# Mutating a minibinder against a bacterial glycoside hydrolase family 108 protein

Target sequence: MFDKSFEKVFEEILKKEGGYINHPNDSGKSTNFGITEAVARKHGYHGHMKDFPVSYAKNIYYTDYYKNPRINEIIDDKLRMEVFDTAVNCGTKTAIKFLQESFNLINPGSPLIVDGIIGHQTLKQINNYKSQNRLFVLCNALQAEYYLKITRNNEKNESFIFGWLDKRVFN

Starting binder: MDELERGLSSSEILDAFEREARAARGDPRAVIRLLERLRRLAIAAARSDDESIELYIRVYKSVFSILSR

Computed backbone of the complex, before any changes:
Amino acid sequence: MFDKSFEKVFEEILKKEGGYINHPNDSGKSTNFGITEAVARKHGYHGHMKDFPVSYAKNIYYTDYYKNPRINEIIDDKLRMEVFDTAVNCGTKTAIKFLQESFNLINPGSPLIVDGIIGHQTLKQINNYKSQNRLFVLCNALQAEYYLKITRNNEKNESFIFGWLDKRVFN
Amino acid sequence: MDELERGLSSSEILDAFEREARAARGDPRAVIRLLERLRRLAIAAARSDDESIELYIRVYKSVFSILSR
């Protein structure tokens, strides 16, 4: 069963990723709904990517970017959605490192290990922290830093900053 | 951090960021510097109180609006 936060982010993924994209110069890179052929094959889909079902894509996003990394176990809706959005755009390990770093920035006396893995201690400390809004704001700020690094390292990537700026990440 | 430590009012902080955003339009290096300042404000606000967090959110939304136009 998909929760409301997952459904909301998944709908935005569909809007951004669109449908089938053929990459004739790199056949392993054909995508549908943002899922590469390689990833689809790993998940047991053997049909043509132009026929790749949206329901199959939805289960891959849920399994790989939400449930398996335990992002679905973050209790606060806004924080959970922010971490999931970062996981889809920047990678699950990166998103969880931002969460752990955000906690440490405002809890220096009891830091989490920044390993990019939601284990028992990360989940307990995050869900019990009294000001979820502060964690949300910091996670968003560290995601912005990621896009700044990408832009500085590749001059043609100015669009990442403006694309991220157009994204609604606050209430 | 500097803005909160200087004791500036919420409106003074907002005005400063809005002026910088207007000046940064069309200048990628200026946008990068502004986003770095926003990141520092986010950290300072998160270490302060809920009122500071709400100020940060307001500042961010306003800067975003200016840069997107």

All structures and binding outcomes here are computer predictions, not measurements.

## Tyr56Leu and Tyr60Phe

With Tyr56Leu and Tyr60Phe introduced, predicted affinity falls sharply below the starting binder's, our initial reference. Both tyrosines sit on binder helix 3, where Tyr56 rests against target Val137 and Phe170, and Tyr60 against Trp164 and Phe170. The mutant cannot be placed reliably, so losing a ring and the hydroxyls is only a possible cause.

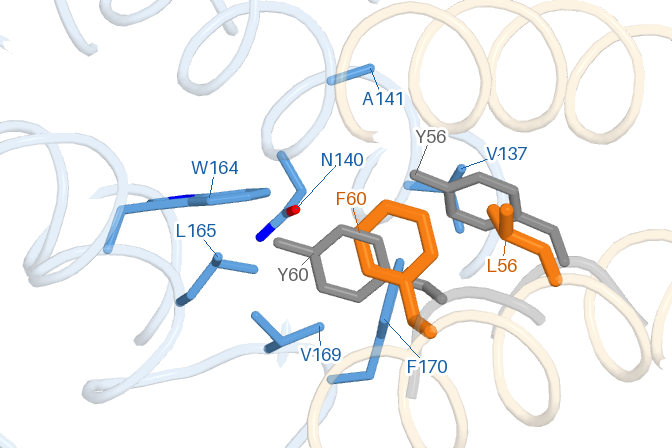
Tyr56Leu and Tyr60Phe near target Val137, Trp164 and Phe170, with old side chains gray, new ones orange and target residues blue. These views use one predicted model apiece and draw its polar contacts as dashes; some don't hold up in repeat predictions, and the text doesn't count them.

## Ala46Glu, Asp49Glu and Phe64Val

The binder bearing Ala46Glu, Asp49Glu and Phe64Val is predicted to engage the target far less tightly than the reference. Ala46, on helix 2, nestles against target Arg134 and Leu138, loop residue Asp49 grazes Arg134, and Phe64, on helix 3, covers target Leu165 and Asp166. No dependable complex emerges. Glutamate may crowd position 46, or valine may underfill position 64.

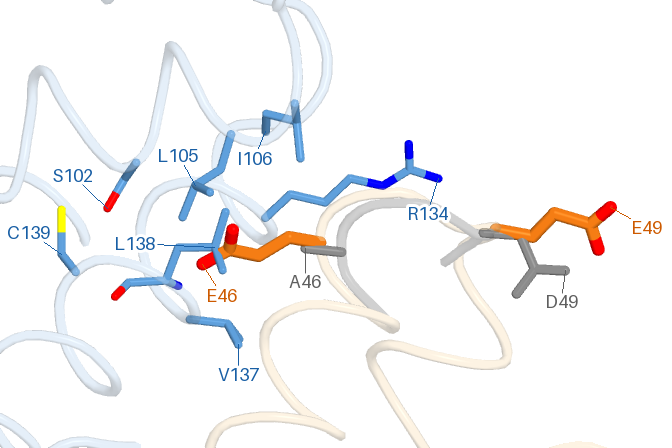
Ala46Glu and Asp49Glu, overlaid on the earlier design's pose, near target Arg134 and Leu138.

## Asp50Ile and Ile53Val

For predicted binding, Asp50Ile with Ile53Val is detrimental. On helix 3, Asp50 forms a salt bridge with target Arg134, while Ile53 leans on Arg134 and Val137. The new pose is uncertain, but isoleucine cannot pair with a charge and valine offers less packing surface.

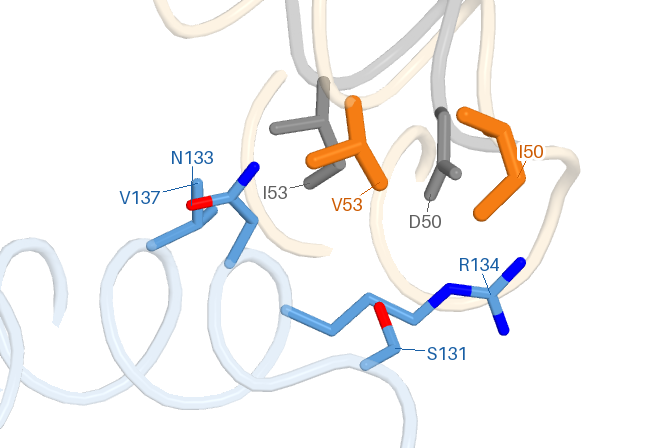
Asp50Ile and Ile53Val near target Arg134 and Val137.

## Ile43Val, Ala46Pro and Ile57Leu

Put simply, Ile43Val, Ala46Pro and Ile57Leu make this binder stick less tightly in the prediction. In the reference, Ile43 on helix 2 meets target Leu105 and Leu138, Ala46 also meets Leu138, and Ile57 on helix 3 touches target Phe170. Without a trustworthy pose I can only speculate, though proline lacks the amide hydrogen a helix needs and could distort helix 2.

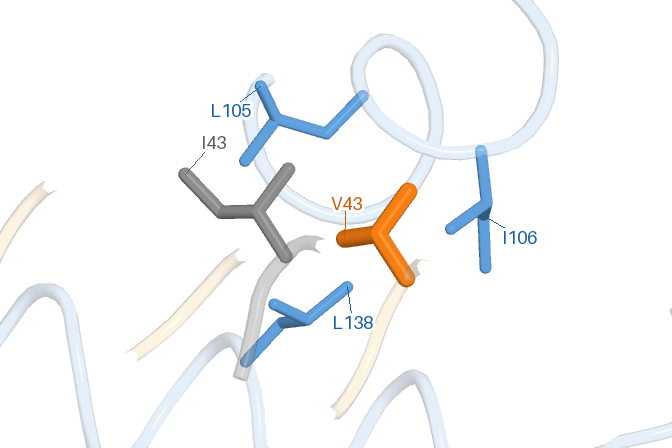
Ile43Val near target Leu105 and Leu138.

## Ile32Met and Ile43Tyr

Think of Ile32Met plus Ile43Tyr as a large upgrade to predicted binding. On helix 2, Met32 keeps isoleucine's contacts with target Leu148, Thr151 and Arg152. Tyr43 gives up target Leu105 but retains Leu138 and hydrogen bonds to Glu145, something isoleucine's side chain cannot do.

Binder Pro28 and Val31 also pick up target Phe162 and Ile161, respectively, while binder Arg47 loses its bond to the Leu105 backbone. The tyrosine is a tempting explanation, but neither mutation is tested alone. This becomes the reference.

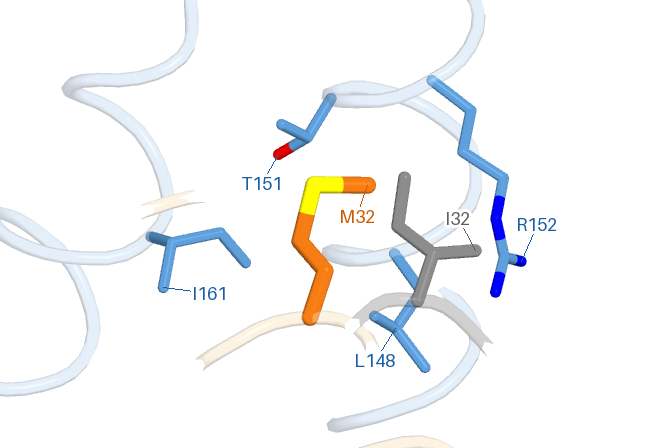
Ile32Met near target Leu148, Thr151 and Arg152.

## Ala42Lys, Ile53Thr and Ile57Val

With Ala42Lys, Ile53Thr and Ile57Val introduced, computed affinity drops steeply. Ala42, on helix 2, only brushes target Val137 and Ala141, while the two isoleucines lie across target Asn133 and Val137. The mutant's placement is unreliable. Plausibly, smaller side chains weaken that packing, or lysine brings charge too near a nonpolar patch.

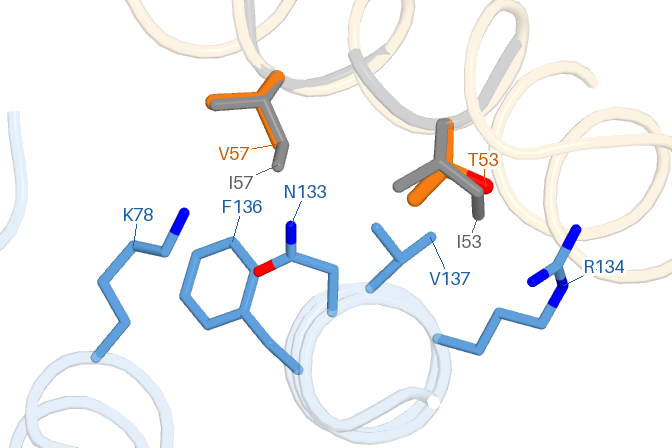
Ile53Thr and Ile57Val, overlaid on the earlier design's pose, near target Asn133, Arg134, Phe136 and Val137.

## Glu36Arg and Tyr60Arg

The binder bearing Glu36Arg and Tyr60Arg is expected to hold the target much more weakly than the reference. Glu36, on helix 2, forms a salt bridge with target Arg152, and Tyr60 hydrogen bonds to target Asn140 and Arg168. Arg60 still touches Asn140, but those bonds vanish and each new arginine sits near a target arginine. Repulsion is the likely problem.

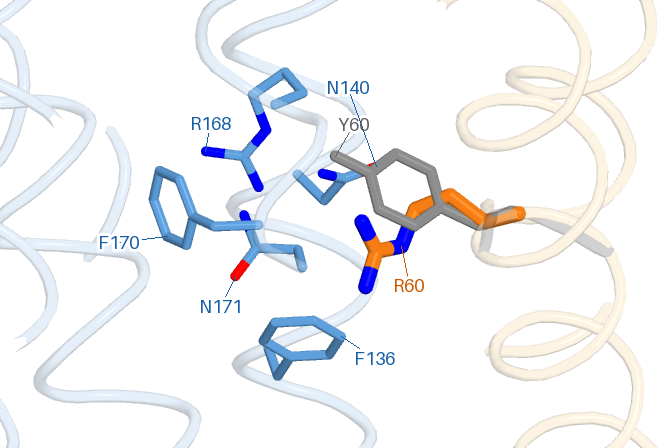
Tyr60Arg near target Phe136, Asn140 and Arg168.

## Met32Ile and Leu35Tyr

For modelled binding, Met32Ile with Leu35Tyr is strongly detrimental. Restored Ile32 keeps target Leu148 and Thr151 but loses Arg152. One helical turn along, Tyr35 retains Leu148 and trades target Ile161 for Leu165. Binder Pro28 and Val31 lose their hold on target Phe162 and Ile161, suggesting that the bulky ring, the reversion or both shift this end of helix 2.

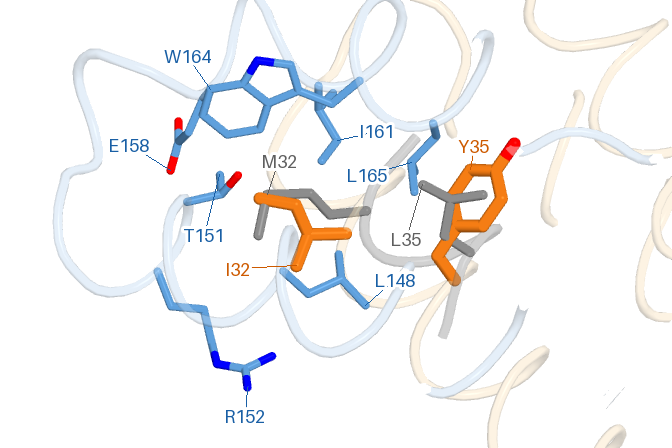
Met32Ile and Leu35Tyr near target Leu148, Thr151, Ile161 and Leu165.

## Arg39Val and Phe64Met

Put simply, Arg39Val and Phe64Met should make this binder stick more tightly, according to the prediction. On helix 2, Val39 touches target Glu145 as arginine does in the reference, where it has no salt bridge to lose. Met64 keeps phenylalanine's contacts with target Trp164 and Leu165, though not Arg168.

Binder Met32, Leu35 and Glu36 gain packing against target Ile161, Leu165 and Leu148, respectively, so helix 2 may settle better, although binder Tyr56 lets go of target Asn140. Both mutations enter the reference.

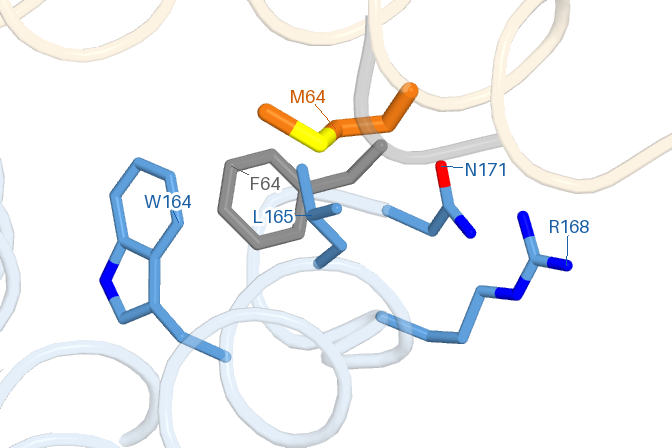
Phe64Met near target Trp164, Leu165 and Arg168.

## Ala46Gly and Asp49Asn

Think of Ala46Gly plus Asp49Asn as a downgrade to predicted binding. Gly46 keeps a backbone hydrogen bond to target Arg134 but has no methyl to rest on Leu138. Asn49, like aspartate, hardly reaches Arg134. Binder Ser48 and Asp50 both lose their bonds to that arginine, so added flexibility or reduced negative charge may loosen this turn.

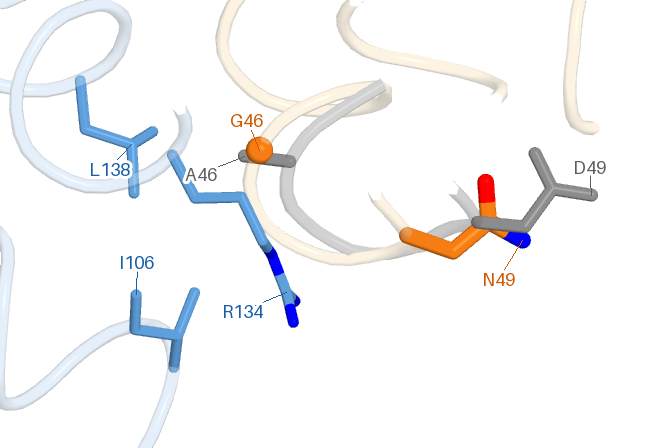
Ala46Gly and Asp49Asn near target Arg134 and Leu138.

## Val31Met and Tyr56Phe

With Val31Met and Tyr56Phe introduced, predicted affinity falls a long way. On helix 2, Met31 presses against target Phe162 and Leu165, which valine only skims. Phe56 keeps tyrosine's contacts with target Val137 and Phe170, while binder Ile57 loses Val137. The contacts don't explain so large a drop, especially as Tyr56 has no hydrogen bond to the target in this reference.

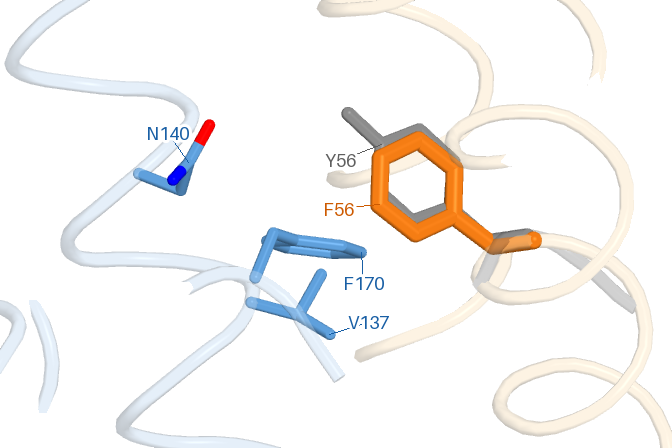
Tyr56Phe near target Val137, Asn140 and Phe170.

## Val39Leu and Ala46Asp

The binder bearing Val39Leu and Ala46Asp engages the target far less tightly than the reference in the model. Leu39 reaches beyond target Glu145 to Ala141 and Ala144, but binder Leu35 and Glu36 lose Leu165 and Leu148, respectively. Asp46 forms a salt bridge with target Arg134, replacing alanine's backbone bond and Leu138 contact. Binder Asp50 loses its own bridge to Arg134, so the aspartates may simply compete.

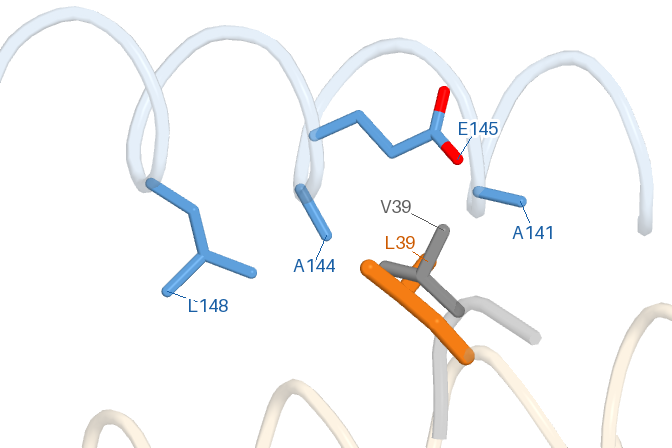
Val39Leu near target Ala141, Ala144 and Glu145.

## Met32Asp and Leu35Met

For predicted binding, Met32Asp with Leu35Met is roughly neutral. Asp32 exchanges methionine's packing against target Leu148, Thr151 and Ile161 for a salt bridge with Arg152. Met35 keeps target Leu148 and Trp164 but drops Leu165. The charge pair may offset the lost packing, and the reference stays.

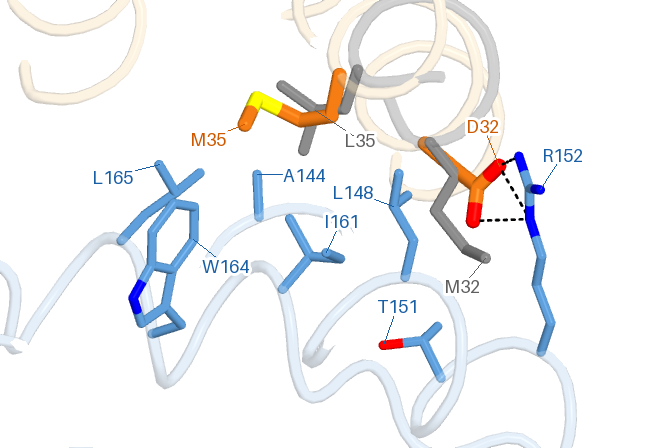
Met32Asp and Leu35Met near target Leu148, Arg152 and Trp164.

## Ser9Thr, Pro28Glu and Leu35Ile

Put simply, Ser9Thr, Pro28Glu and Leu35Ile make this binder stick more tightly in the model. Loop position 9 has no lasting target contact either way. Where Pro28 touches target Glu158, Glu28 instead hydrogen bonds to Ser159 and lies against Phe162. Ile35 keeps target Leu148 but releases Trp164 and Leu165, and binder Tyr56 regains its bond to target Asn140.

The added polar bonds may outweigh the lost packing, though no single mutation can take credit. All three join the reference.

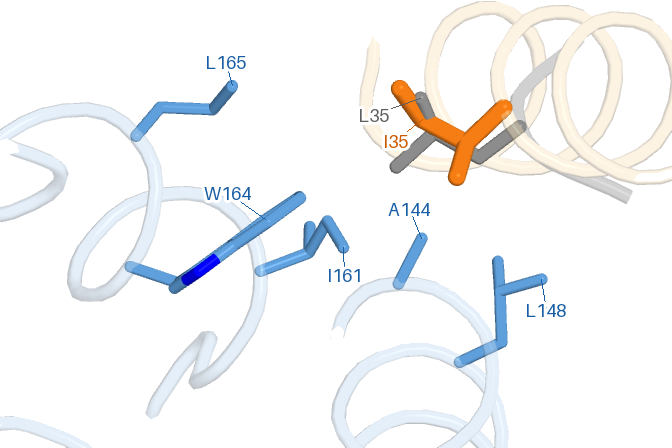
Leu35Ile near target Leu148, Trp164 and Leu165.

## Ile35Met and Leu67His

Think of Ile35Met plus Leu67His as about neutral for computed binding. Met35 extends past target Leu148 to Ala144, Ile161 and Trp164. His67, on helix 3, touches target Leu165 just as leucine does. Meanwhile, binder Glu28 approaches the like-charged target Glu158, and binder Tyr60 loses its bond to target Arg168. These costs may cancel the extra packing, and neither mutation is kept.

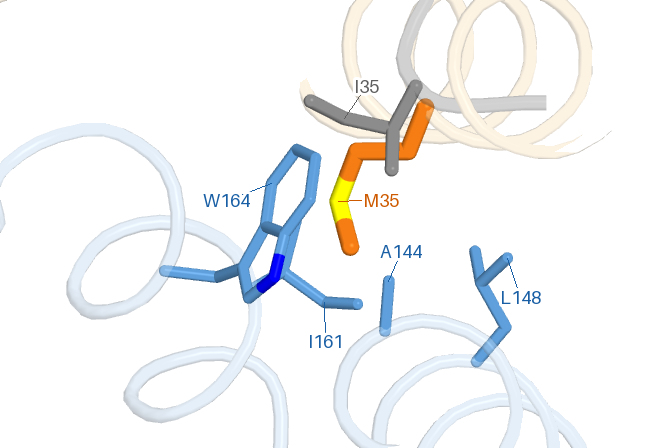
Ile35Met near target Ala144, Leu148, Ile161 and Trp164.

## Glu28Asp and Val39Met

With Glu28Asp and Val39Met introduced, predicted affinity falls. Asp28 still touches target Phe162 but loses the Ser159 bond, probably because it is shorter. Met39 adds target Ala141 and Ala144, while binder Glu36 loses target Leu148, just as with Leu39. Filling that space may disturb neighboring contacts.

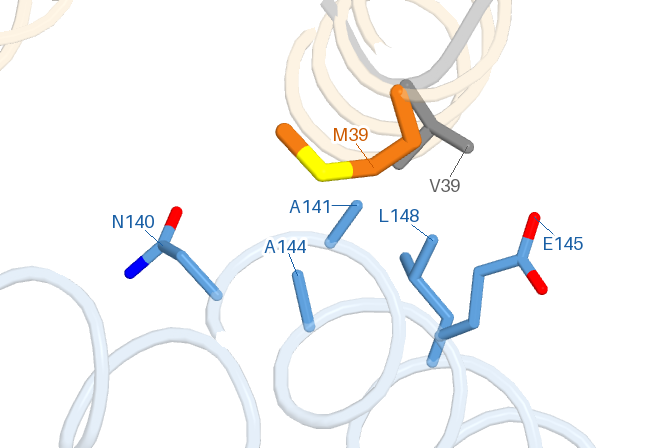
Val39Met near target Ala141, Ala144 and Glu145.

## What the predictions favor

The best design carries Ser9Thr, Pro28Glu, Ile32Met, Leu35Ile, Arg39Val, Ile43Tyr and Phe64Met. It has a confidently modelled interface and is predicted to bind far better than the start.

Final binder: MDELERGLTSSEILDAFEREARAARGDERAVMRLIERLVRLAYAAARSDDESIELYIRVYKSVMSILSR

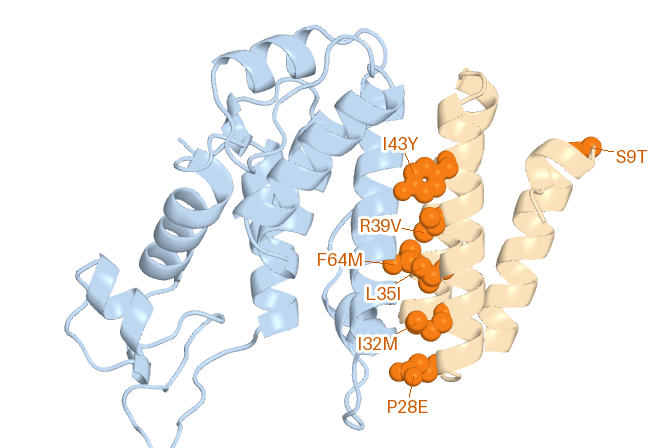
The whole final complex, with the target pale blue, the binder pale orange and side chains that differ from the start as orange spheres.

Mutations always come in groups here, so preferences at single positions are inferences. On helix 2, the predictions favor nonpolar side chains at 32 and 35 against target Leu148, although aspartate at 32 appears tolerable when paired with Arg152. They also favor glutamate at 28 for target Ser159 and at 36 for Arg152, compact valine at 39, and tyrosine at 43 to reach both Leu138 and Glu145.

Around target Arg134, they favor alanine at 46 and aspartate at 50. Helix 3 does best with isoleucines at 53 and 57 over target Val137, tyrosines at 56 and 60 beside Asn140, and methionine at 64 against Trp164 and Leu165.

The predictions argue against positive charge facing target Arg152 or Arg168, a ring at binder position 35, leucine or methionine at 39, and replacing Ala46, the helix 3 isoleucines or either of its interface tyrosines. Extra contact at one position often comes with losses nearby, so check the neighbors too.